User: A glutamine in a loop of the bacterial UPF0178 protein SAMEA3545291_00147 sits where a nanobody's CDR1 and CDR2 meet. What makes a better binder for this site?

Target: MQIFVDADACPVVDIVEKTARKYQIPVTLLCDTNHILTSGYSEVVVVGAGADAVDYKLISLCRRGDIVVTQDYGVAAMALGKSAYAIHQSGKWYTDENIDQMLMERHLNKKARRASHKNHLKGPKKRTEEDDERFAQSFEQLIKAALKETVKTYIP

Starting nanobody: QLQLQESGPGLVKPSETLSLTCTVSGGSVSATNVLWSWIRQPPGKGLEWIGHILNNGVTNYNPSLENRVTISVDTSKNQFSLKLSSVTAADTAVYYCARIDLYSGGREPKAYRGQGTLVTVSS

Predicted starting complex, target first:
Amino acid sequence: MQIFVDADACPVVDIVEKTARKYQIPVTLLCDTNHILTSGYSEVVVVGAGADAVDYKLISLCRRGDIVVTQDYGVAAMALGKSAYAIHQSGKWYTDENIDQMLMERHLNKKARRASHKNHLKGPKKRTEEDDERFAQSFEQLIKAALKETVKTYIP
Amino acid sequence: QLQLQESGPGLVKPSETLSLTCTVSGGSVSATNVLWSWIRQPPGKGLEWIGHILNNGVTNYNPSLENRVTISVDTSKNQFSLKLSSVTAADTAVYYCARIDLYSGGREPKAYRGQGTLVTVSS
């Protein structure tokens, strides 16, 4: 089991590392050449600049039972297709049950924006300490669920 | 070679505490990146996960059992244990201890399971 983070503009990297360290789970941070990171805990994979380069690299590394932290619904859908777990930086779990709805809502919002020329989707709200706590609790519960399923899957 | 052996009473009275010990040989309970796990199989049913503990004392329990379960490690005896309080006939099962390596020279977890021990809850 590993954790993969699309670390470009990710506000929860420190929370991910703190929680993963508690459960002794390896973390890989993926970033592009414009946002190079360093970490004392995580492996950092720097990917060349380009459309979707980080996304393709992340998914190529992702395997069954891994956890993906991403704000990209397409990356989340691909992770779920590999029987991995995916979580948004808000703490919302991506599930097979909700991912199609979330992708459809994104598609319809793009369509409505193009059709009206005045539909301005709400910009992201400023992140608060309560948002960080919500993510931390949700992420820990996801780790616990993933570890439980690892035991069930690999017990002969 | 790693071995896991369950031990404890095969018969427990209702309302009492089921107590099992897993003795580890050929490895250490202090190993990192390991889930020291308890699972059970009730008669005629599939495997049920009870919970696990890491070497740092961090535990994770099945929510349906969490009010009655304690898993602990004894590093001096190289053992980990299960206590399940307030047992009923529904707790009759074959109980297994297990080791899950979260990392084993690759990305794939590796599992080891004990032989299992039957515990019957009966008046």
């Amino acid at each position: 089991m590993q954790i993969f983070v699309d670390a470009d503009a990710c506000p929860v990297v420190d929370i991910v590392e703190k929680t993963a360290r508690k459960y002794q789970i390896p973390v890989t941070l993926l970033c592009d050449t414009n946002h190079i990171l360093t970490s004392g805990y995580s492996e950092v994979v720097v990917v060349g600049a380009g459309a979707d380069a980080v996304d393709y690299k992340l998914i190529s590394l992702c395997r069954r039972g891994d956890i993906v932290v991403t704000q990209d619904y397409g990356v989340a859908a691909m992770a779920l297709g590999k029987s991995a777990y995916a979580i948004h930086q808000s703490g919302k779990w991506y599930t097979d049950e909700n991912i199609d709805q979330m992708l459809m809502e994104r598609h319809l919002n793009k369509k409505a924006r193009r059709a009206s020329h005045k539909n301005h989707l709400k910009g992201p709200k400023k992140r608060t300490e309560e948002d960080d706590e919500r993510f931390a609790q949700s992420f820990e519960q996801l780790i616990k669920a993933a570890l439980k399923e690892t035991v069930k899957t690999y017990i002969p | 070679q790693l071995q896991l052996q369950e031990s404890g009473p095969g018969l427990v009275k209702p309302s009492e505490t089921l107590s099992l010990t897993c003795t580890v040989s050929g490895g250490s309970v202090s190993a990192t990146n390991v889930l020291w796990s308890w699972i059970r199989q009730p008669p005629g049913k599939g495997l049920e996960w009870i919970g696990h503990i890491l070497n740092n004392g961090v535990t994770n329990y099945n929510p349906s059992l969490e009010n009655r379960v304690t898993i602990s490690v004894d590093t001096s005896k190289n053992q980990f244990s299960l206590k399940l309080s307030s047992v009923t006939a529904a707790d009759t099962a074959v109980y297994y201890c297990a080791r899950i390596d979260l990392y084993s020279g690759g990305r794939e977890p590796k599992a080891y399971r004990g032989q299992g021990t039957l515990v019957t809850v009966s008046s």

Expert: The binder reaches that glutamine, target Gln24, along with the target's N-terminus, last helix and tail. Nothing here is measured: all structures and effects on binding are a model's predictions. Numbering is sequential along each chain, without an antibody scheme.

User: What does A111V do in the binder's CDR3?

Expert: It is predicted to be very harmful. Valine rests against target Tyr154 as alanine does, and binder Leu47 gains contact with target Ile155, but binder Pro109 loses target Thr150. The branched side chain may shift the loop.

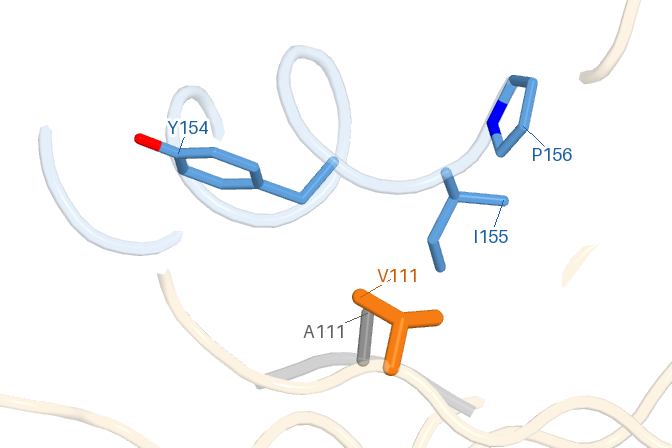
A111V beside target Tyr154, Ile155 and Pro156, with the old side chain gray, the new one orange and target residues blue. Each close-up shows one of several predicted models, with close polar atoms joined by dashes; the discussion ignores those that don't recur across predictions.

User: And P109M, in the same loop?

Expert: It underperforms the starting design in silico. Proline lies against target Thr150 and Tyr154, while methionine keeps only Tyr154. The compact ring probably fits this helix surface and steadies the loop better than a flexible chain.

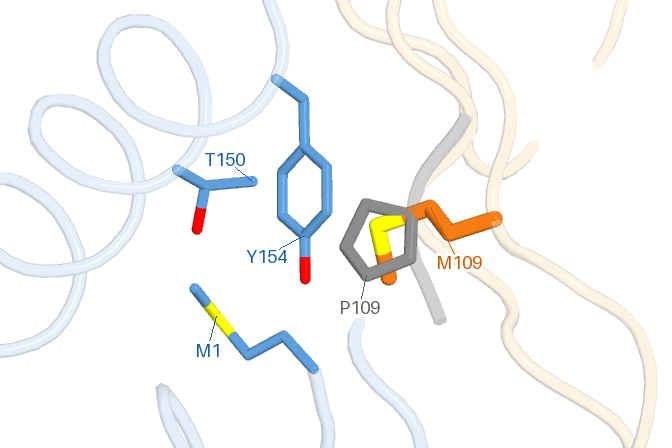
P109M with target Met1, Thr150 and Tyr154.

User: How does N56S fare in CDR2?

Expert: This swap is predicted to be severely harmful. Asparagine hydrogen-bonds to the backbone of target Lys22. Serine may be too short to do so, but the variant has no reliable modelled placement to check.

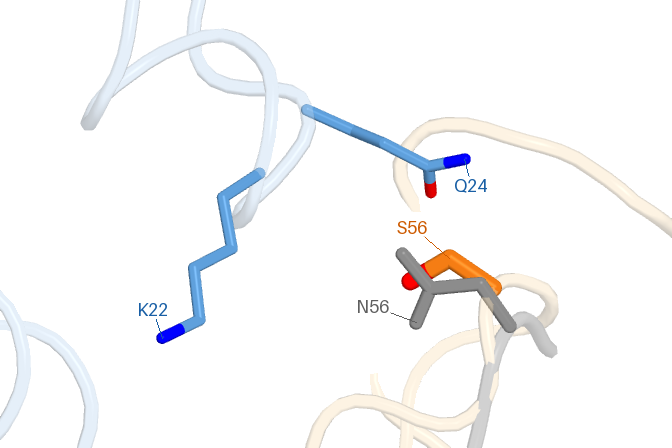
N56S with target Lys22 and Gln24.

User: What about N60Y, also in CDR2?

Expert: It underperforms badly in silico. Asparagine leans on target Lys144 and hydrogen-bonds to its backbone. With tyrosine, the complex cannot be modelled confidently, so crowding by the ring is only a possible explanation.

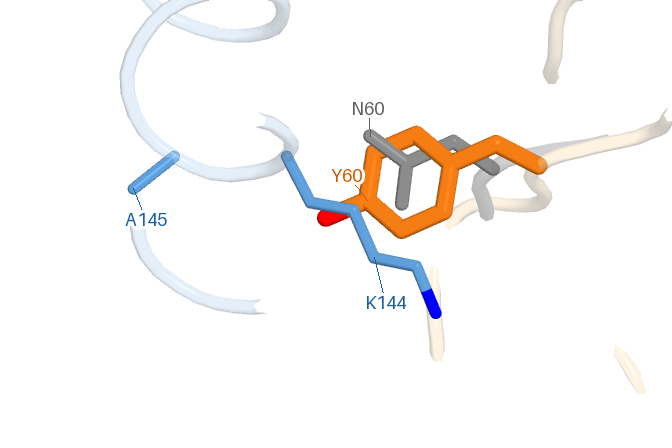
N60Y with target Lys144 and Ala145.

User: What comes of R107Y in CDR3?

Expert: It is predicted to be harmless, with no gain, so the starting design remains the current lead. Arginine presses against the similarly positive target Arg63, which tyrosine only grazes. Binder Asn33 also gains a hydrogen bond to the backbone of target Gln24. Reduced repulsion and lost packing may offset each other.

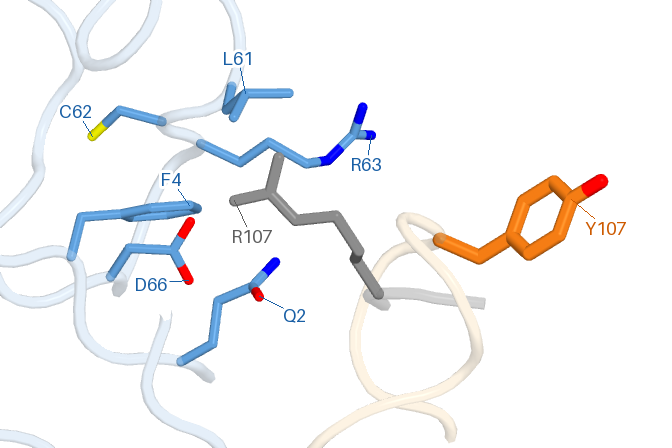
R107Y with target residues including Gln2, Arg63 and Asp66.

User: What does N33L do in CDR1?

Expert: In silico, it underperforms by a wide margin. Leucine contacts target Gln24 and Pro26, but the hydrogen bond from this position's backbone to Gln24 disappears. Nonpolar contact seems a poor substitute here.

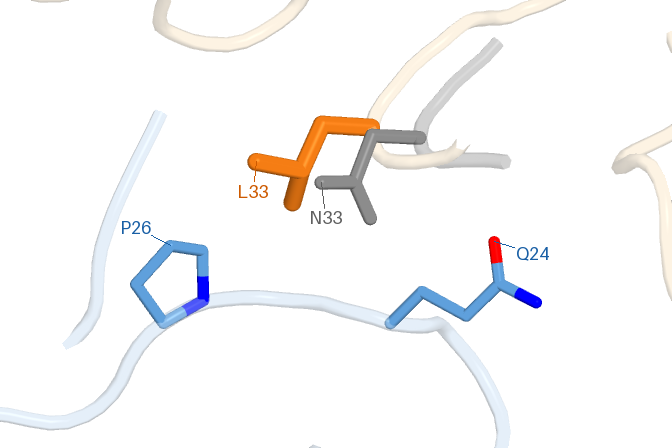
N33L with target Gln24 and Pro26.

User: And N60D, back in CDR2?

Expert: It is predicted to be helpful and becomes the current lead. Aspartate gives up asparagine's hydrogen bond to the backbone of target Lys144 and only brushes that residue, so the contacts do not explain the gain. Attraction between the new negative charge and the lysine is plausible.

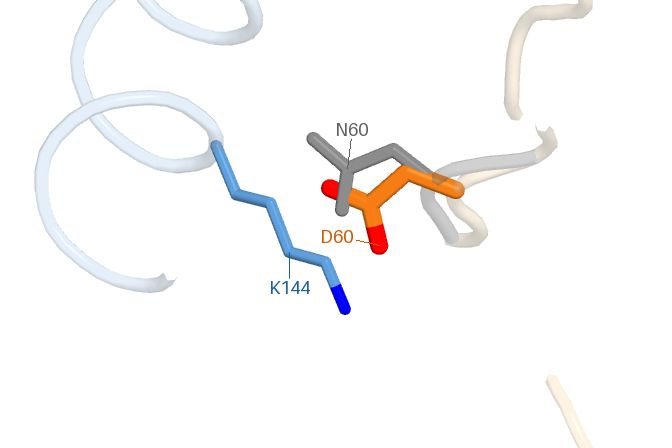
N60D with target Lys144.

User: How does N33Q do on that background?

Expert: It outperforms the current lead in silico and is carried forward with N60D. In the N60D design, binder Asn33 only skims target Gln24, Ile25 and Pro26. Glutamine settles against Gln24 and Pro26, and its backbone hydrogen-bonds to Gln24. Its extra methylene may supply reach while the amide keeps the tip polar. Binder Glu108 loses a hydrogen bond to target Tyr154, apparently an affordable cost.

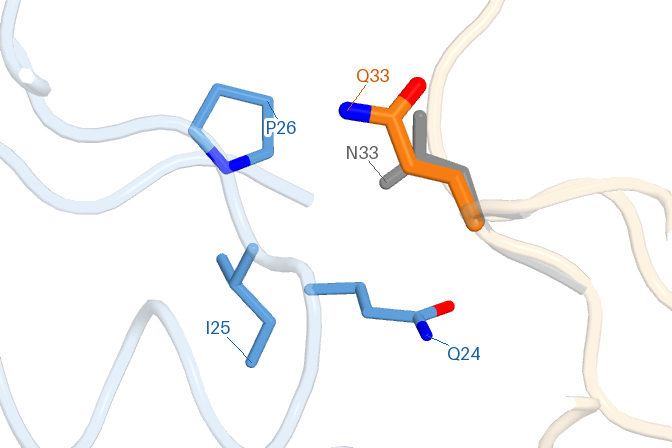
N33Q with target Gln24, Ile25 and Pro26.

User: What happens in the trial of I100L, in CDR3?

Expert: The result is about level in silico, and isoleucine stays. Isoleucine touches target Val151 and Ile155, whereas leucine touches Thr150 and Val151. Meanwhile, target Ile155 exchanges binder Ile39 for binder Ala111 as a partner. The hydrophobic packing seems merely redistributed.

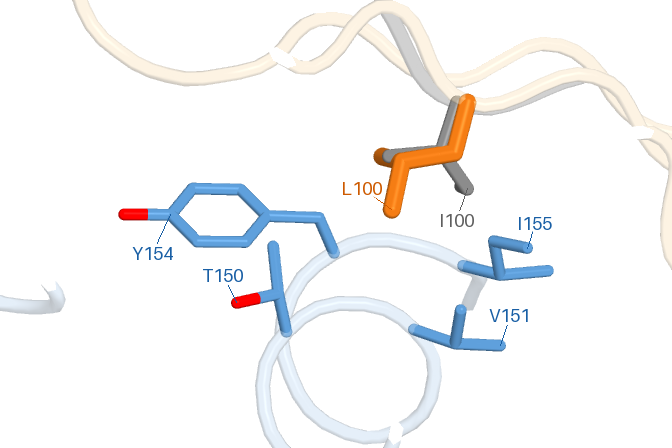
I100L with target Thr150, Val151, Tyr154 and Ile155.

User: And G106R, further along that loop?

Expert: It is predicted to be harmless but brings no advantage, so it is not kept. Glycine's backbone hydrogen-bonds to target Arg63, while arginine finds no lasting target partner. That suggests the bond contributes little.

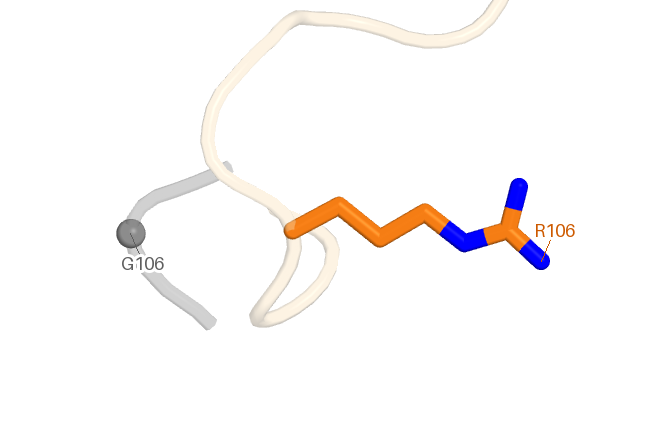
G106R, with the old binder laid onto the new pose and no target residue near enough to draw.

User: What does Q33Y do in CDR1?

Expert: Tyrosine underperforms glutamine in silico. It still meets target Gln24 and Pro26, but its backbone no longer hydrogen-bonds to Gln24. As with leucine, a more hydrophobic side chain may hold the backbone out of position.

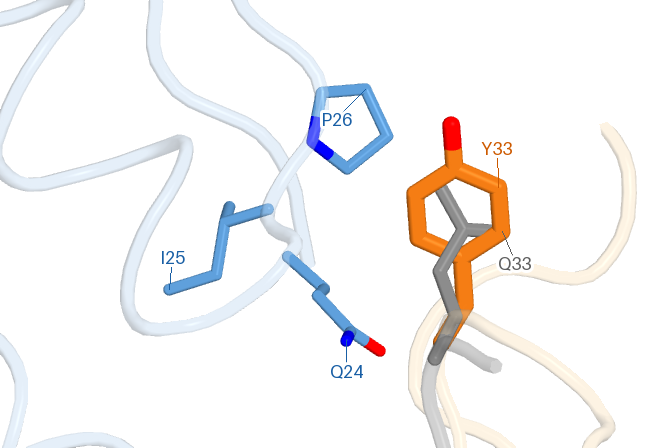
Q33Y with target Gln24, Ile25 and Pro26.

User: How about D60E in CDR2?

Expert: It is predicted to be harmful. Aspartate lies against target Lys144 in the current lead. Glutamate keeps that contact, adding a salt bridge to it and a hydrogen bond to target Tyr23. Elsewhere, binder Leu47 gains target Ile155, but binder Leu35 loses target Leu147, binder Trp49 loses target Lys148, and binder Arg113 loses its hydrogen bond to the backbone of target Pro156. The longer acid may win local bonds at the expense of the wider fit.

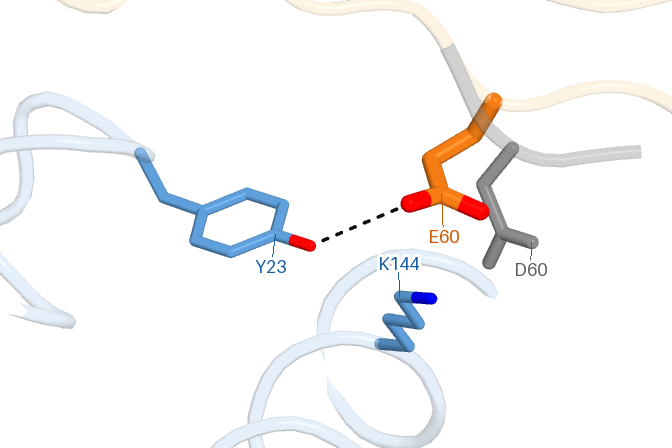
D60E with target Tyr23 and Lys144.

User: What is the effect of L102I in CDR3?

Expert: It outperforms the current lead in silico and joins N33Q+N60D. Both residues contact target Leu147 and share a backbone-to-backbone hydrogen bond with target Met1, so the contacts leave the gain unexplained. Isoleucine's branching near the backbone might favor the extended shape that suits this bond.

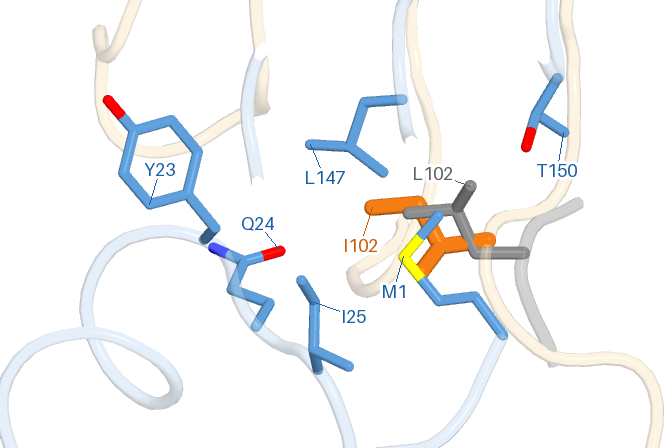
L102I with target residues including Met1, Ile25 and Leu147.

User: What if Q33N restores the original CDR1 residue?

Expert: The reversal is predicted to be harmful, so glutamine stays. Asparagine preserves the hydrogen bonding with target Gln24 but no longer nestles against it. This supports the inference that glutamine's length matters as well as its polarity.

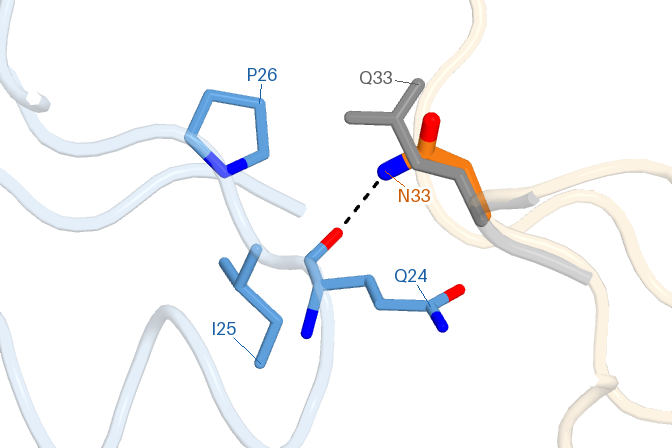
Q33N with target Gln24, Ile25 and Pro26.

User: And S104A in CDR3?

Expert: It is essentially neutral in silico and is not adopted. Neither serine nor alanine touches the target consistently. Binder Glu108 gains a hydrogen bond to target Tyr154, with no evident benefit.

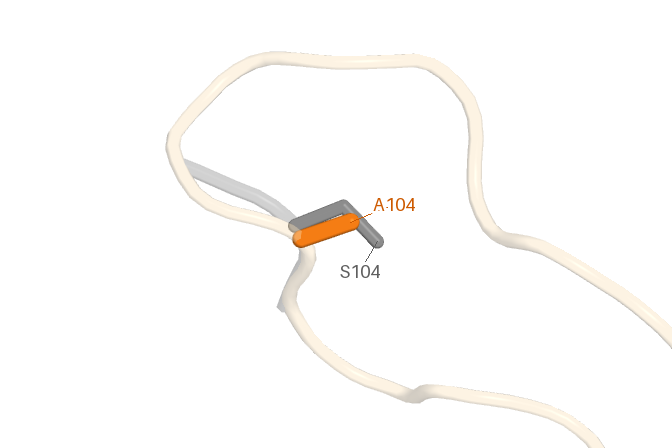
S104A, with no target residue close enough to show.

User: Which design is best overall?

Expert: N33Q+N60D+L102I, which far outperforms the starting design in silico and has a confidently predicted interface.

Final nanobody: QLQLQESGPGLVKPSETLSLTCTVSGGSVSATQVLWSWIRQPPGKGLEWIGHILNNGVTDYNPSLENRVTISVDTSKNQFSLKLSSVTAADTAVYYCARIDIYSGGREPKAYRGQGTLVTVSS

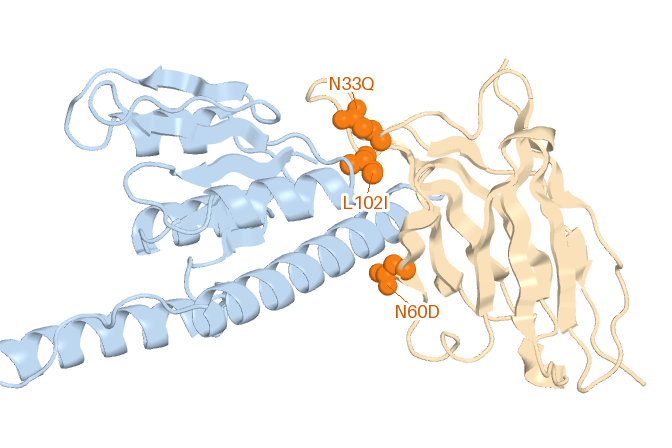
The whole final complex, with the target pale blue, the binder pale orange and the side chains of N33Q+N60D+L102I as orange spheres.

User: So what does this target want from a binder?

Expert: Around target Lys22 and Gln24, the predictions favor amides of suitable length: binder Gln33 for packing combined with hydrogen bonding, and Asn56 for reaching the target backbone. Beside target Lys144, they favor a short acid, binder Asp60.

Along the target's last helix and tail, they favor closely fitted nonpolar residues on the binder: Ile102, whose backbone also pairs with target Met1, isoleucine or leucine at 100, and compact Pro109 and Ala111. Binder Leu35, Ile39 and Trp49 line this surface too, though no trial tests them. The swaps tried at binder positions 104, 106 and 107 matter little.

The predictions argue against leucine, tyrosine or the shorter asparagine at binder position 33, serine at 56, tyrosine or glutamate at 60, methionine at 109 and valine at 111.